Side-chain substitutions in a minibinder against a Clostridium XkdX family protein

How does a binder cover a patch of oily and aromatic side chains while accommodating the charged and polar groups around it? That is the problem posed by this largely helical site on an XkdX family protein from Clostridium. Nonpolar surfaces gain from being hidden from water, whereas polar groups generally need new partners when they lose it.

The target sequence is: MSFYKILENLINNGRFEKDDMTKKLNVFYAYNQITLEEYTSLINKVNPELNKDKVTVIEHKEETEHDEHTV

The starting binder, with 92 residues and two helices facing the site, is: SKKIKKKIIKILRKMDRIAIKIALEESEIALKIVDKVQKKFKKLLKKSKDKKKVQKKLKKIEDVIFATIQRILDTMLEYSHALQQMIKIVRQ

The two are predicted to dock like this:
Amino acid sequence: MSFYKILENLINNGRFEKDDMTKKLNVFYAYNQITLEEYTSLINKVNPELNKDKVTVIEHKEETEHDEHTV
Amino acid sequence: SKKIKKKIIKILRKMDRIAIKIALEESEIALKIVDKVQKKFKKLLKKSKDKKKVQKKLKKIEDVIFATIQRILDTMLEYSHALQQMIKIVRQ
């Protein structure tokens, strides 16, 4: 089981608040626990209008050494 | 010593991978439980004369399980963040 599948299940069952789940998705993406494709898919389900706003994704993007993506 | 720093960082990364694995396994178990409960309650709803009472019980059970999954995820993220801070300190 992947974090994508867990998060997708929460979202599909309506078990989220929009702002809280958006924050979680940003953190999971920033920690490399979900891919960009997975992040984009889930963020679109949480808020269909949010795909026009990329500020949240940029704010959590990290430029770090290779060793840190295992977090 | 540079050698000792590398060993410590390796241990911290291993701890983070273990925490990630545990969170995935616990969340999977909780999702399987939710699925089984939803299926049983779907059958109960078809037979029930008081559907609102049955739906209320299902919602209470779902609320607990999904809150537990969210807590598992939040705890793992907090732990991973703490481990990253420890790695930064060791590298100083």

All structures and outcomes described here come from computational prediction and assessment of the interface, and none is measured. Each design is made from the current lead and compared with it, beginning with the starting binder.

1. What happens when binder Gln70 changes to Leu? The design comes out far behind in the prediction. Gln70, on the second helix, forms a hydrogen bond to the backbone of target Arg15, in a loop. Leucine's side chain cannot make that bond, which may explain why this variant has no reliable placement on the target. Gln70 stays.

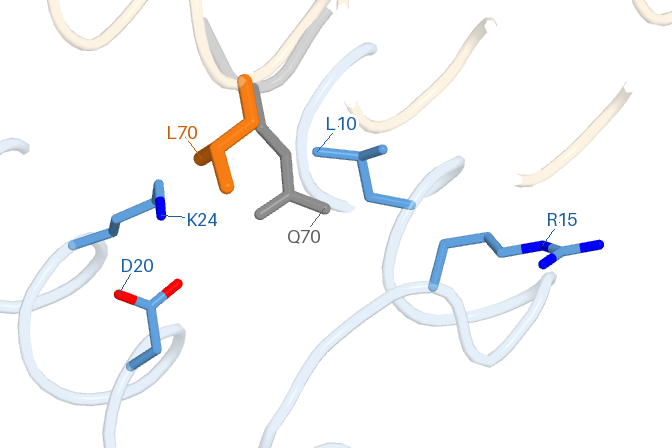
Gln70 to Leu is overlaid on the earlier pose near target Leu10, Arg15, Asp20 and Lys24, with the old side chain gray, the new one orange and target residues blue. Only one of the repeated predictions is pictured each time, with dashes for its possible hydrogen bonds; only those that persist from model to model count as bonds in the text.

2. How does the binder fare with Arg91 to Gln? Predicted binding is much weaker, and the substitution is dropped. Arg91, near the end of the second helix, has no consistent partner on the target, yet without it the binder's position becomes uncertain. The contacts do not explain this result.

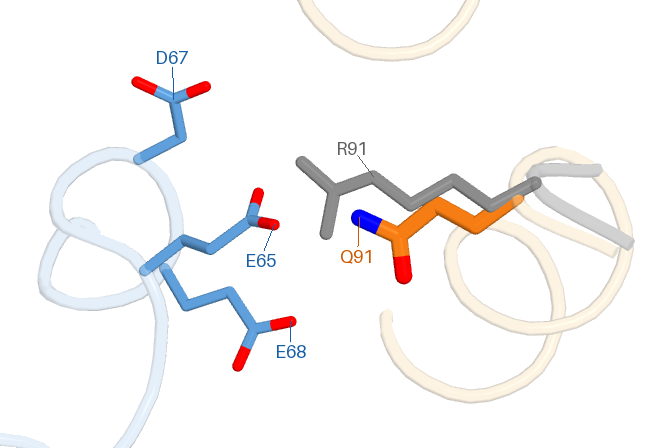
Arg91 to Gln is overlaid on the earlier pose, with target Glu65, Asp67 and Glu68.

3. What does Ile69 to Phe do on the binder's second helix? It is expected to hurt considerably. Ile69 rests against target Leu10, while the phenylalanine variant yields no dependable model of the complex. Both side chains are hydrophobic, so the likely difficulty is the size and shape of the ring. Isoleucine is retained.

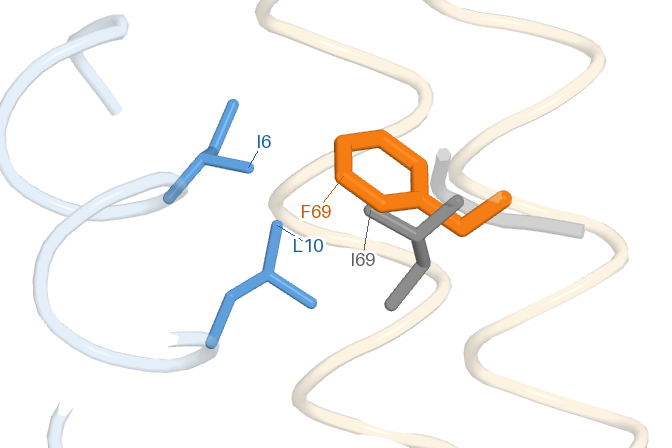
Ile69 to Phe is shown on the earlier pose beside target Ile6 and Leu10.

4. What about Ser27 to Gln, on the binder's first helix? This design falls far behind the current lead in the prediction. The small serine lies against target Ile6, and with glutamine the binding arrangement is unresolved. A longer polar side chain may be hard to fit against that nonpolar neighbor, and serine stays.

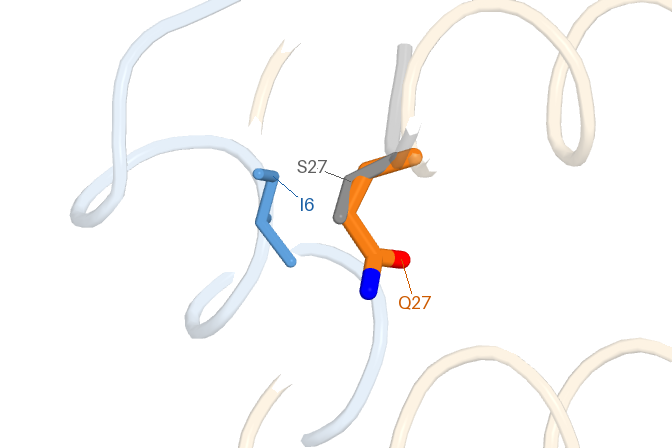
Ser27 to Gln is shown with target Ile6.

5. What follows from pairing Leu24 to Tyr with Leu77 to Met in the binder? Predicted binding is far weaker, so neither is kept. Leu24 on the first helix touches target Ser2 and Phe3, while Leu77 on the second meets target Val27, Phe28 and Tyr31. The variant cannot be placed with confidence. Either new shape could disturb the fit, but their effects cannot be separated.

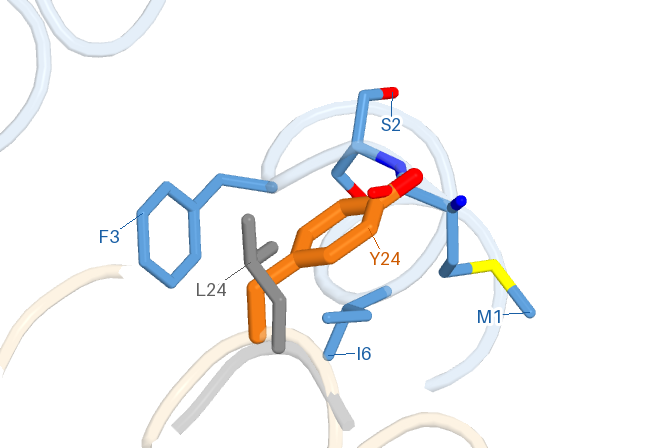
Leu24 to Tyr is overlaid on the earlier pose near target Met1, Ser2, Phe3 and Ile6.

6. How do the binder substitutions Ser27 to Glu and Glu62 to Gln work together? They come out behind in the prediction and are set aside. One puts a charge where serine meets target Ile6, and the other removes the second-helix charge that forms a salt bridge with target Arg15. Either could be costly, but no trustworthy arrangement emerges to show the new contacts.

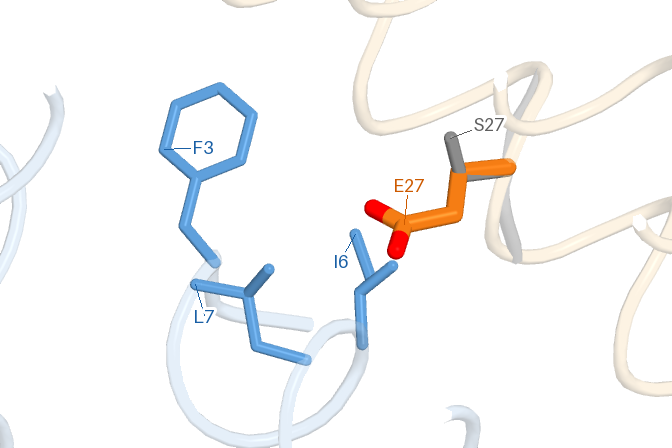
Ser27 to Glu is shown on the earlier pose with target Phe3, Ile6 and Leu7.

7. What if binder Asp74 changes to Glu and Arg91 to Val? The pair is expected to hurt, leaving the current lead unchanged. Asp74, on the second helix, forms a salt bridge with target Lys24, whereas Arg91 has no regular partner. Glutamate keeps the charge but reaches farther, which might spoil the pairing. With the variant's placement uncertain and Arg91 also replaced, the cause remains open.

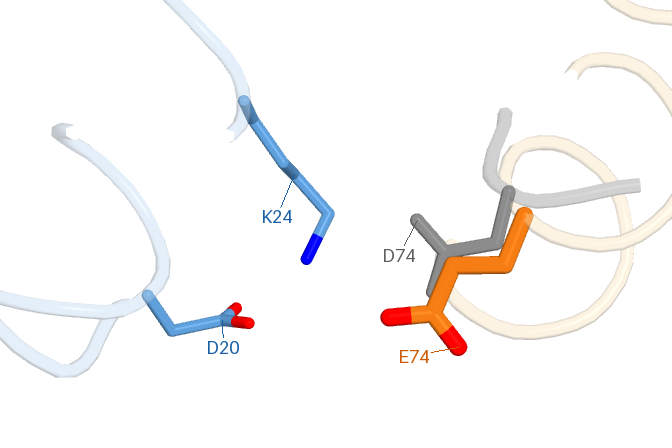
Asp74 to Glu is overlaid on the earlier pose beside target Asp20 and Lys24.

8. Where does Leu31 to Ile leave the binder? Predicted binding is weaker, and leucine stays. From the first helix, Leu31 nestles among target Met1, Ile6 and Asn9, while the isoleucine variant has no well-defined position. Isoleucine is the same size but branches closer to the backbone, suggesting that shape matters here.

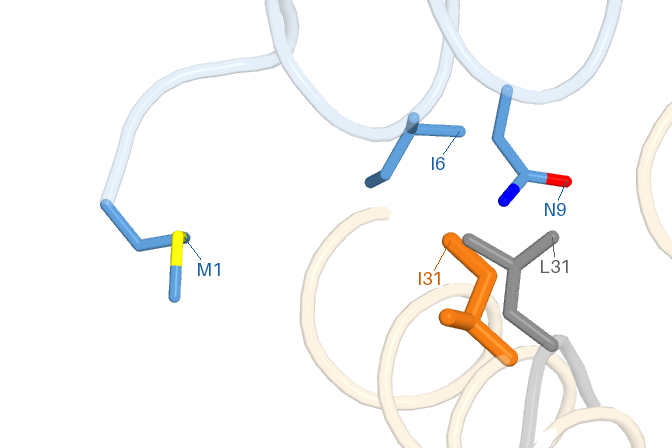
Leu31 to Ile is shown among target Met1, Ile6 and Asn9.

9. What is the effect of binder Leu77 to Asp? It puts the design far behind in the prediction and is discarded. Leu77 covers a nonpolar patch formed by target Val27, Phe28 and Tyr31. Burying a carboxylate there would cost it its water without supplying an opposite charge, a plausible reason why no convincing complex is modelled.

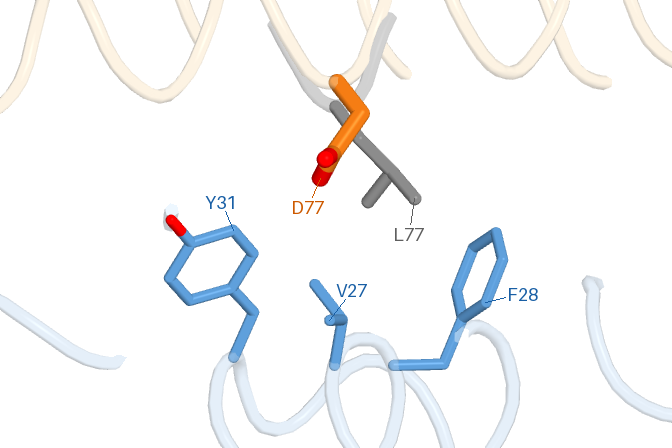
Leu77 to Asp is shown on the earlier pose with target Val27, Phe28 and Tyr31.

10. How does binder Glu62 to Lys compare with the current lead? It is expected to hurt, so glutamate remains. Glu62 pairs with the positive charge of target Arg15, and the lysine variant cannot be reliably positioned. Trading attraction for likely repulsion fits the result, and the earlier design that neutralized this position is also consistent with a preference for an acid.

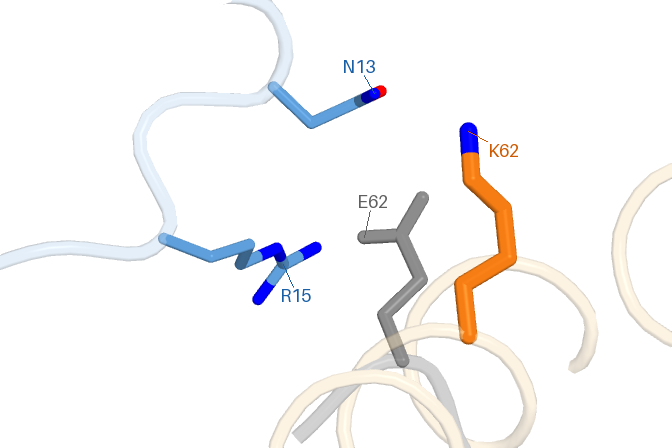
Glu62 to Lys is shown near target Asn13 and Arg15.

11. What happens with Leu24 to Lys in the binder? Predicted binding is much stronger, and this design becomes the current lead. Leucine touches target Ser2 and Phe3, while lysine lies against Phe3. Its carbon chain may preserve nonpolar contact while its charged tip stays in water, although the contacts alone do not account for so large a gain.

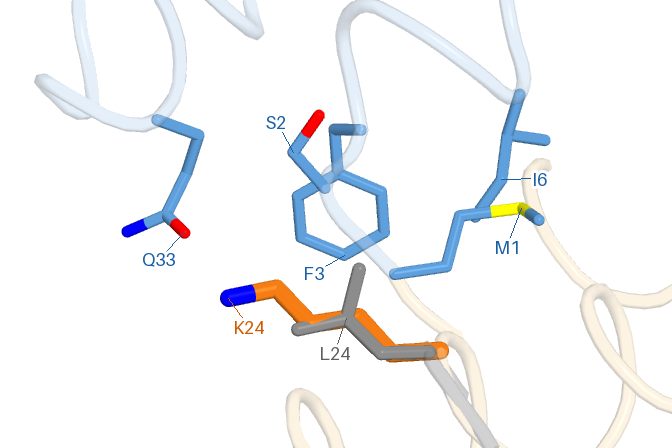
Leu24 to Lys is shown with target Met1, Ser2, Phe3, Ile6 and Gln33.

12. What comes of Lys59 to Asn with Gln84 to Arg, both on the binder's second helix? The design comes out ahead in the prediction, and both join the current lead. Lys59 sits near the like charge of target Arg15, which neutral Asn59 only grazes. Gln84 has no lasting partner, but Arg84 lies against target Tyr31 and hydrogen-bonds to its backbone. Binder Glu62 also gains packing against Arg15, and binder His81 regains a hydrogen bond to Tyr31. Less repulsion and added contact may both contribute, but neither substitution is tested alone.

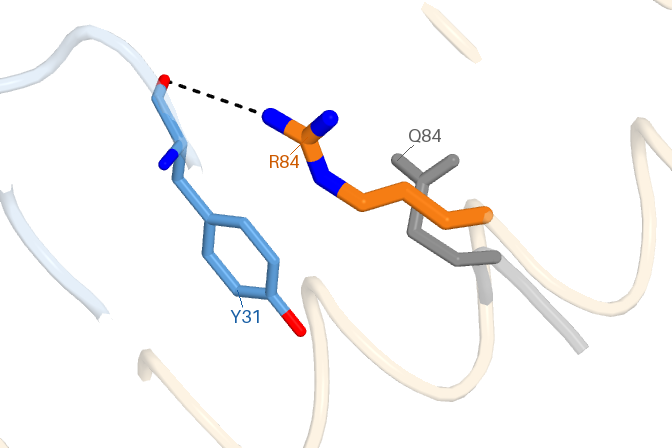
Gln84 to Arg is shown beside target Tyr31.

13. What if binder Lys24 now returns to Leu? Predicted binding is weaker, so lysine is carried forward. In the current lead, lysine contacts target Phe3 and Ile6, whereas leucine meets Ser2 and Phe3. The preference for lysine thus holds in two backgrounds, perhaps because a flexible chain with a charged end suits this position.

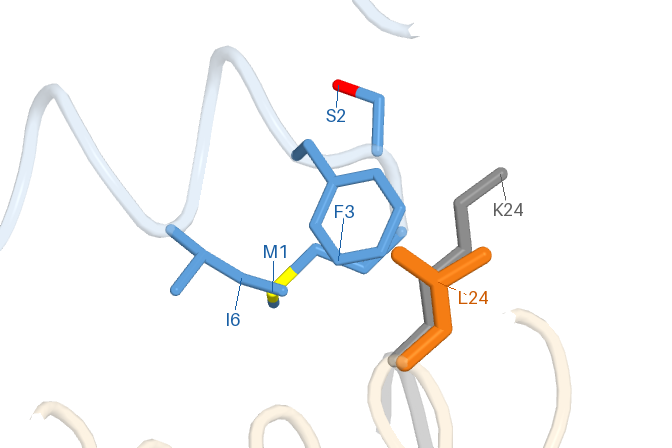
Lys24 to Leu is shown near target Met1, Ser2, Phe3 and Ile6.

14. How does the binder respond to Gln70 to His? The substitution is expected to help and enters the current lead. Like glutamine, histidine touches target Leu10 and hydrogen-bonds to the backbone of target Arg15, but it also reaches target Phe16. Taken with the leucine result, this suggests that the position rewards added packing as long as the hydrogen bond survives.

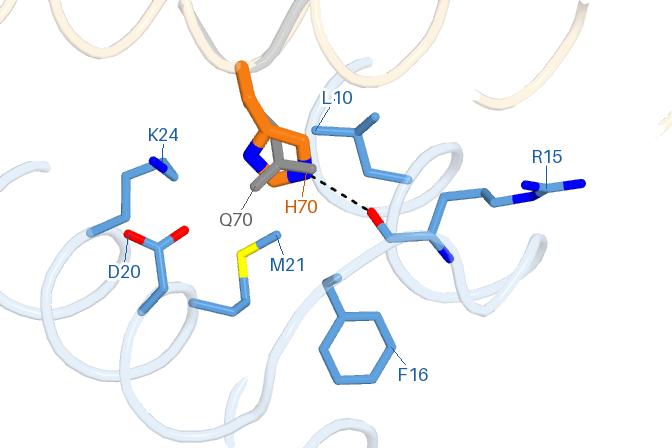
Gln70 to His is shown with the old binder overlaid on the new pose, near target residues including Leu10, Arg15 and Phe16.

15. What do Ile69 to Thr and Leu73 to Gly do to the binder? Together they land far behind in the prediction, and neither is kept. Ile69 meets target Leu10, and Leu73, a helical turn away, contacts target Phe3, Ile6, Lys24 and Phe28. The variant's placement is unclear. Lost hydrophobic surface is a likely cause, and glycine may also loosen the helix, but each substitution's share is unknown.

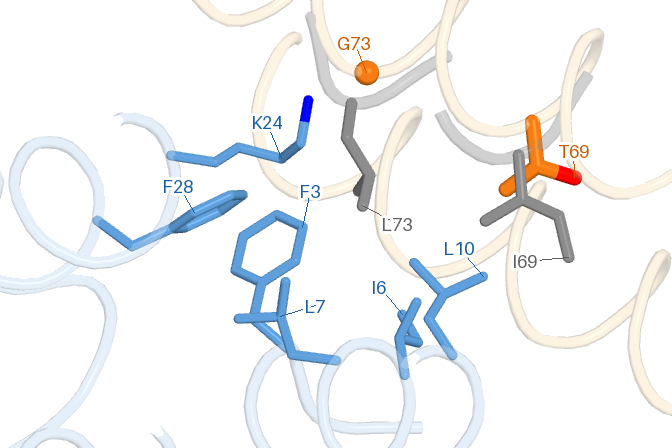
Leu73 to Gly and Ile69 to Thr are overlaid on the earlier pose with target Phe3, Ile6, Leu7, Leu10, Lys24 and Phe28.

16. What about Asp63 to Leu on the binder's second helix? Predicted binding is about the same, and the current lead stands. Aspartate forms a salt bridge with target Arg15, which leucine only brushes. That bridge appears dispensable, possibly because binder Glu62 is still available to pair with the arginine.

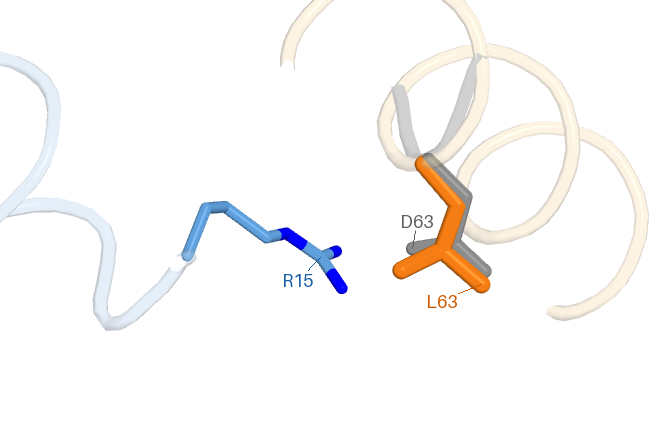
Asp63 to Leu is shown beside target Arg15.

17. How does binder Phe66 to Pro turn out? It comes out roughly level in the prediction and is not adopted. Phe66 spans target Leu10, Asn13 and Arg15. Proline keeps only the Arg15 contact, and binder Leu73 loses touch with target Ile6. The contacts do not explain the tolerance, especially as proline usually strains a helix.

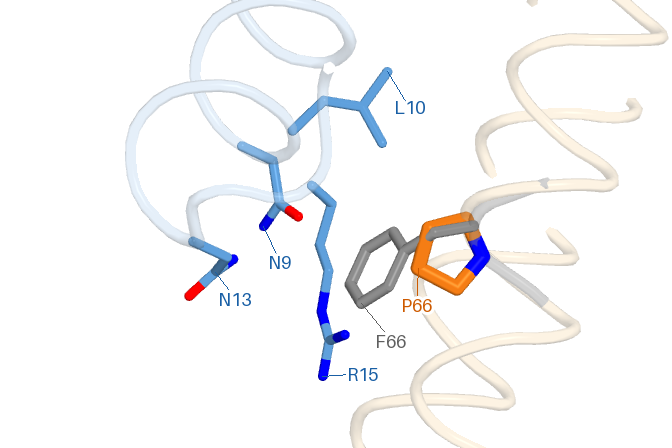
Phe66 to Pro is shown with target Asn9, Leu10, Asn13 and Arg15.

18. What results from Ile69 to Lys in the binder? Predicted binding is far weaker, so isoleucine stays. Lysine keeps the contact with target Leu10, reaches Ile6 and hydrogen-bonds to Asn9. Elsewhere, binder Leu73 gains target Leu7, binder Leu77 gains target Lys24, and binder Asp74 is no longer near the like charge of target Asp20, but binder Met76 loses target Phe28. The cost of holding a charge against nonpolar residues may outweigh the apparent gains.

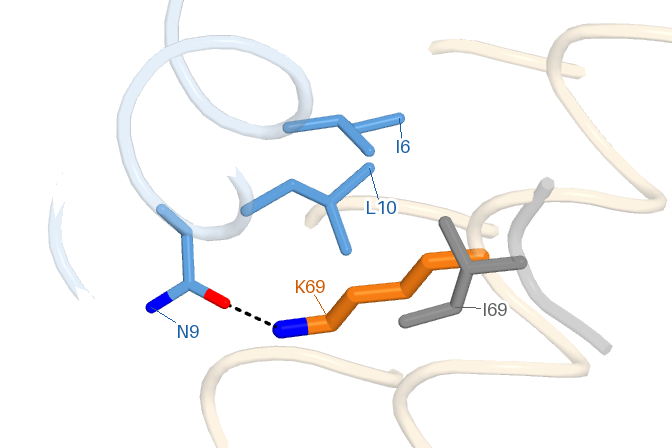
Ile69 to Lys is shown with target Ile6, Asn9 and Leu10.

The best overall is design 14, which carries Leu24 to Lys, Lys59 to Asn, Gln70 to His and Gln84 to Arg. It comes out far ahead of the starting binder in the prediction, and its interface is modelled with confidence.

Its sequence is: SKKIKKKIIKILRKMDRIAIKIAKEESEIALKIVDKVQKKFKKLLKKSKDKKKVQKKLNKIEDVIFATIHRILDTMLEYSHALRQMIKIVRQ

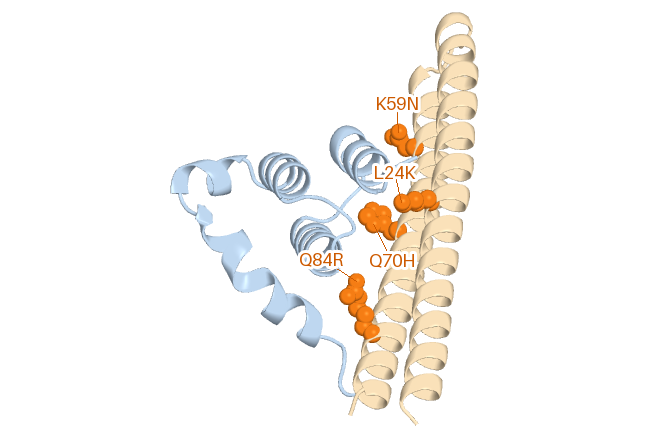
The final complex has the target in pale blue and the binder in pale orange, with side chains that differ from the start as orange spheres.

What, then, does this target want from a binder? The predictions favor a closely fitted hydrophobic center over target Phe3, Ile6, Leu10, Val27 and Phe28. Binder Leu31, Ile69, Leu73 and Leu77 supply much of it, alongside Met76 and a small serine at position 27. At binder position 24, lysine is preferred to leucine.

Around that center, the predictions favor specific polar partners. Binder position 70 is best served by histidine, which bonds to the backbone of target Arg15 while touching Phe16, and position 62 by an acid facing that arginine's charge. Binder Asp74 pairs with target Lys24, though its value is not isolated. Neutral Asn59 near target Arg15 and Arg84 against target Tyr31 are favored as a pair. Binder positions 63 and 66 tolerate the substitutions tried, while Arg91 is best retained for reasons the contacts do not reveal.

The changes the predictions disfavor in the binder are a charge at 69 or 77, a positive charge at 62, greater bulk at 27 or 69, altered branching at 31, trimming 69 and 73 together, and a side chain at 70 that cannot form a hydrogen bond.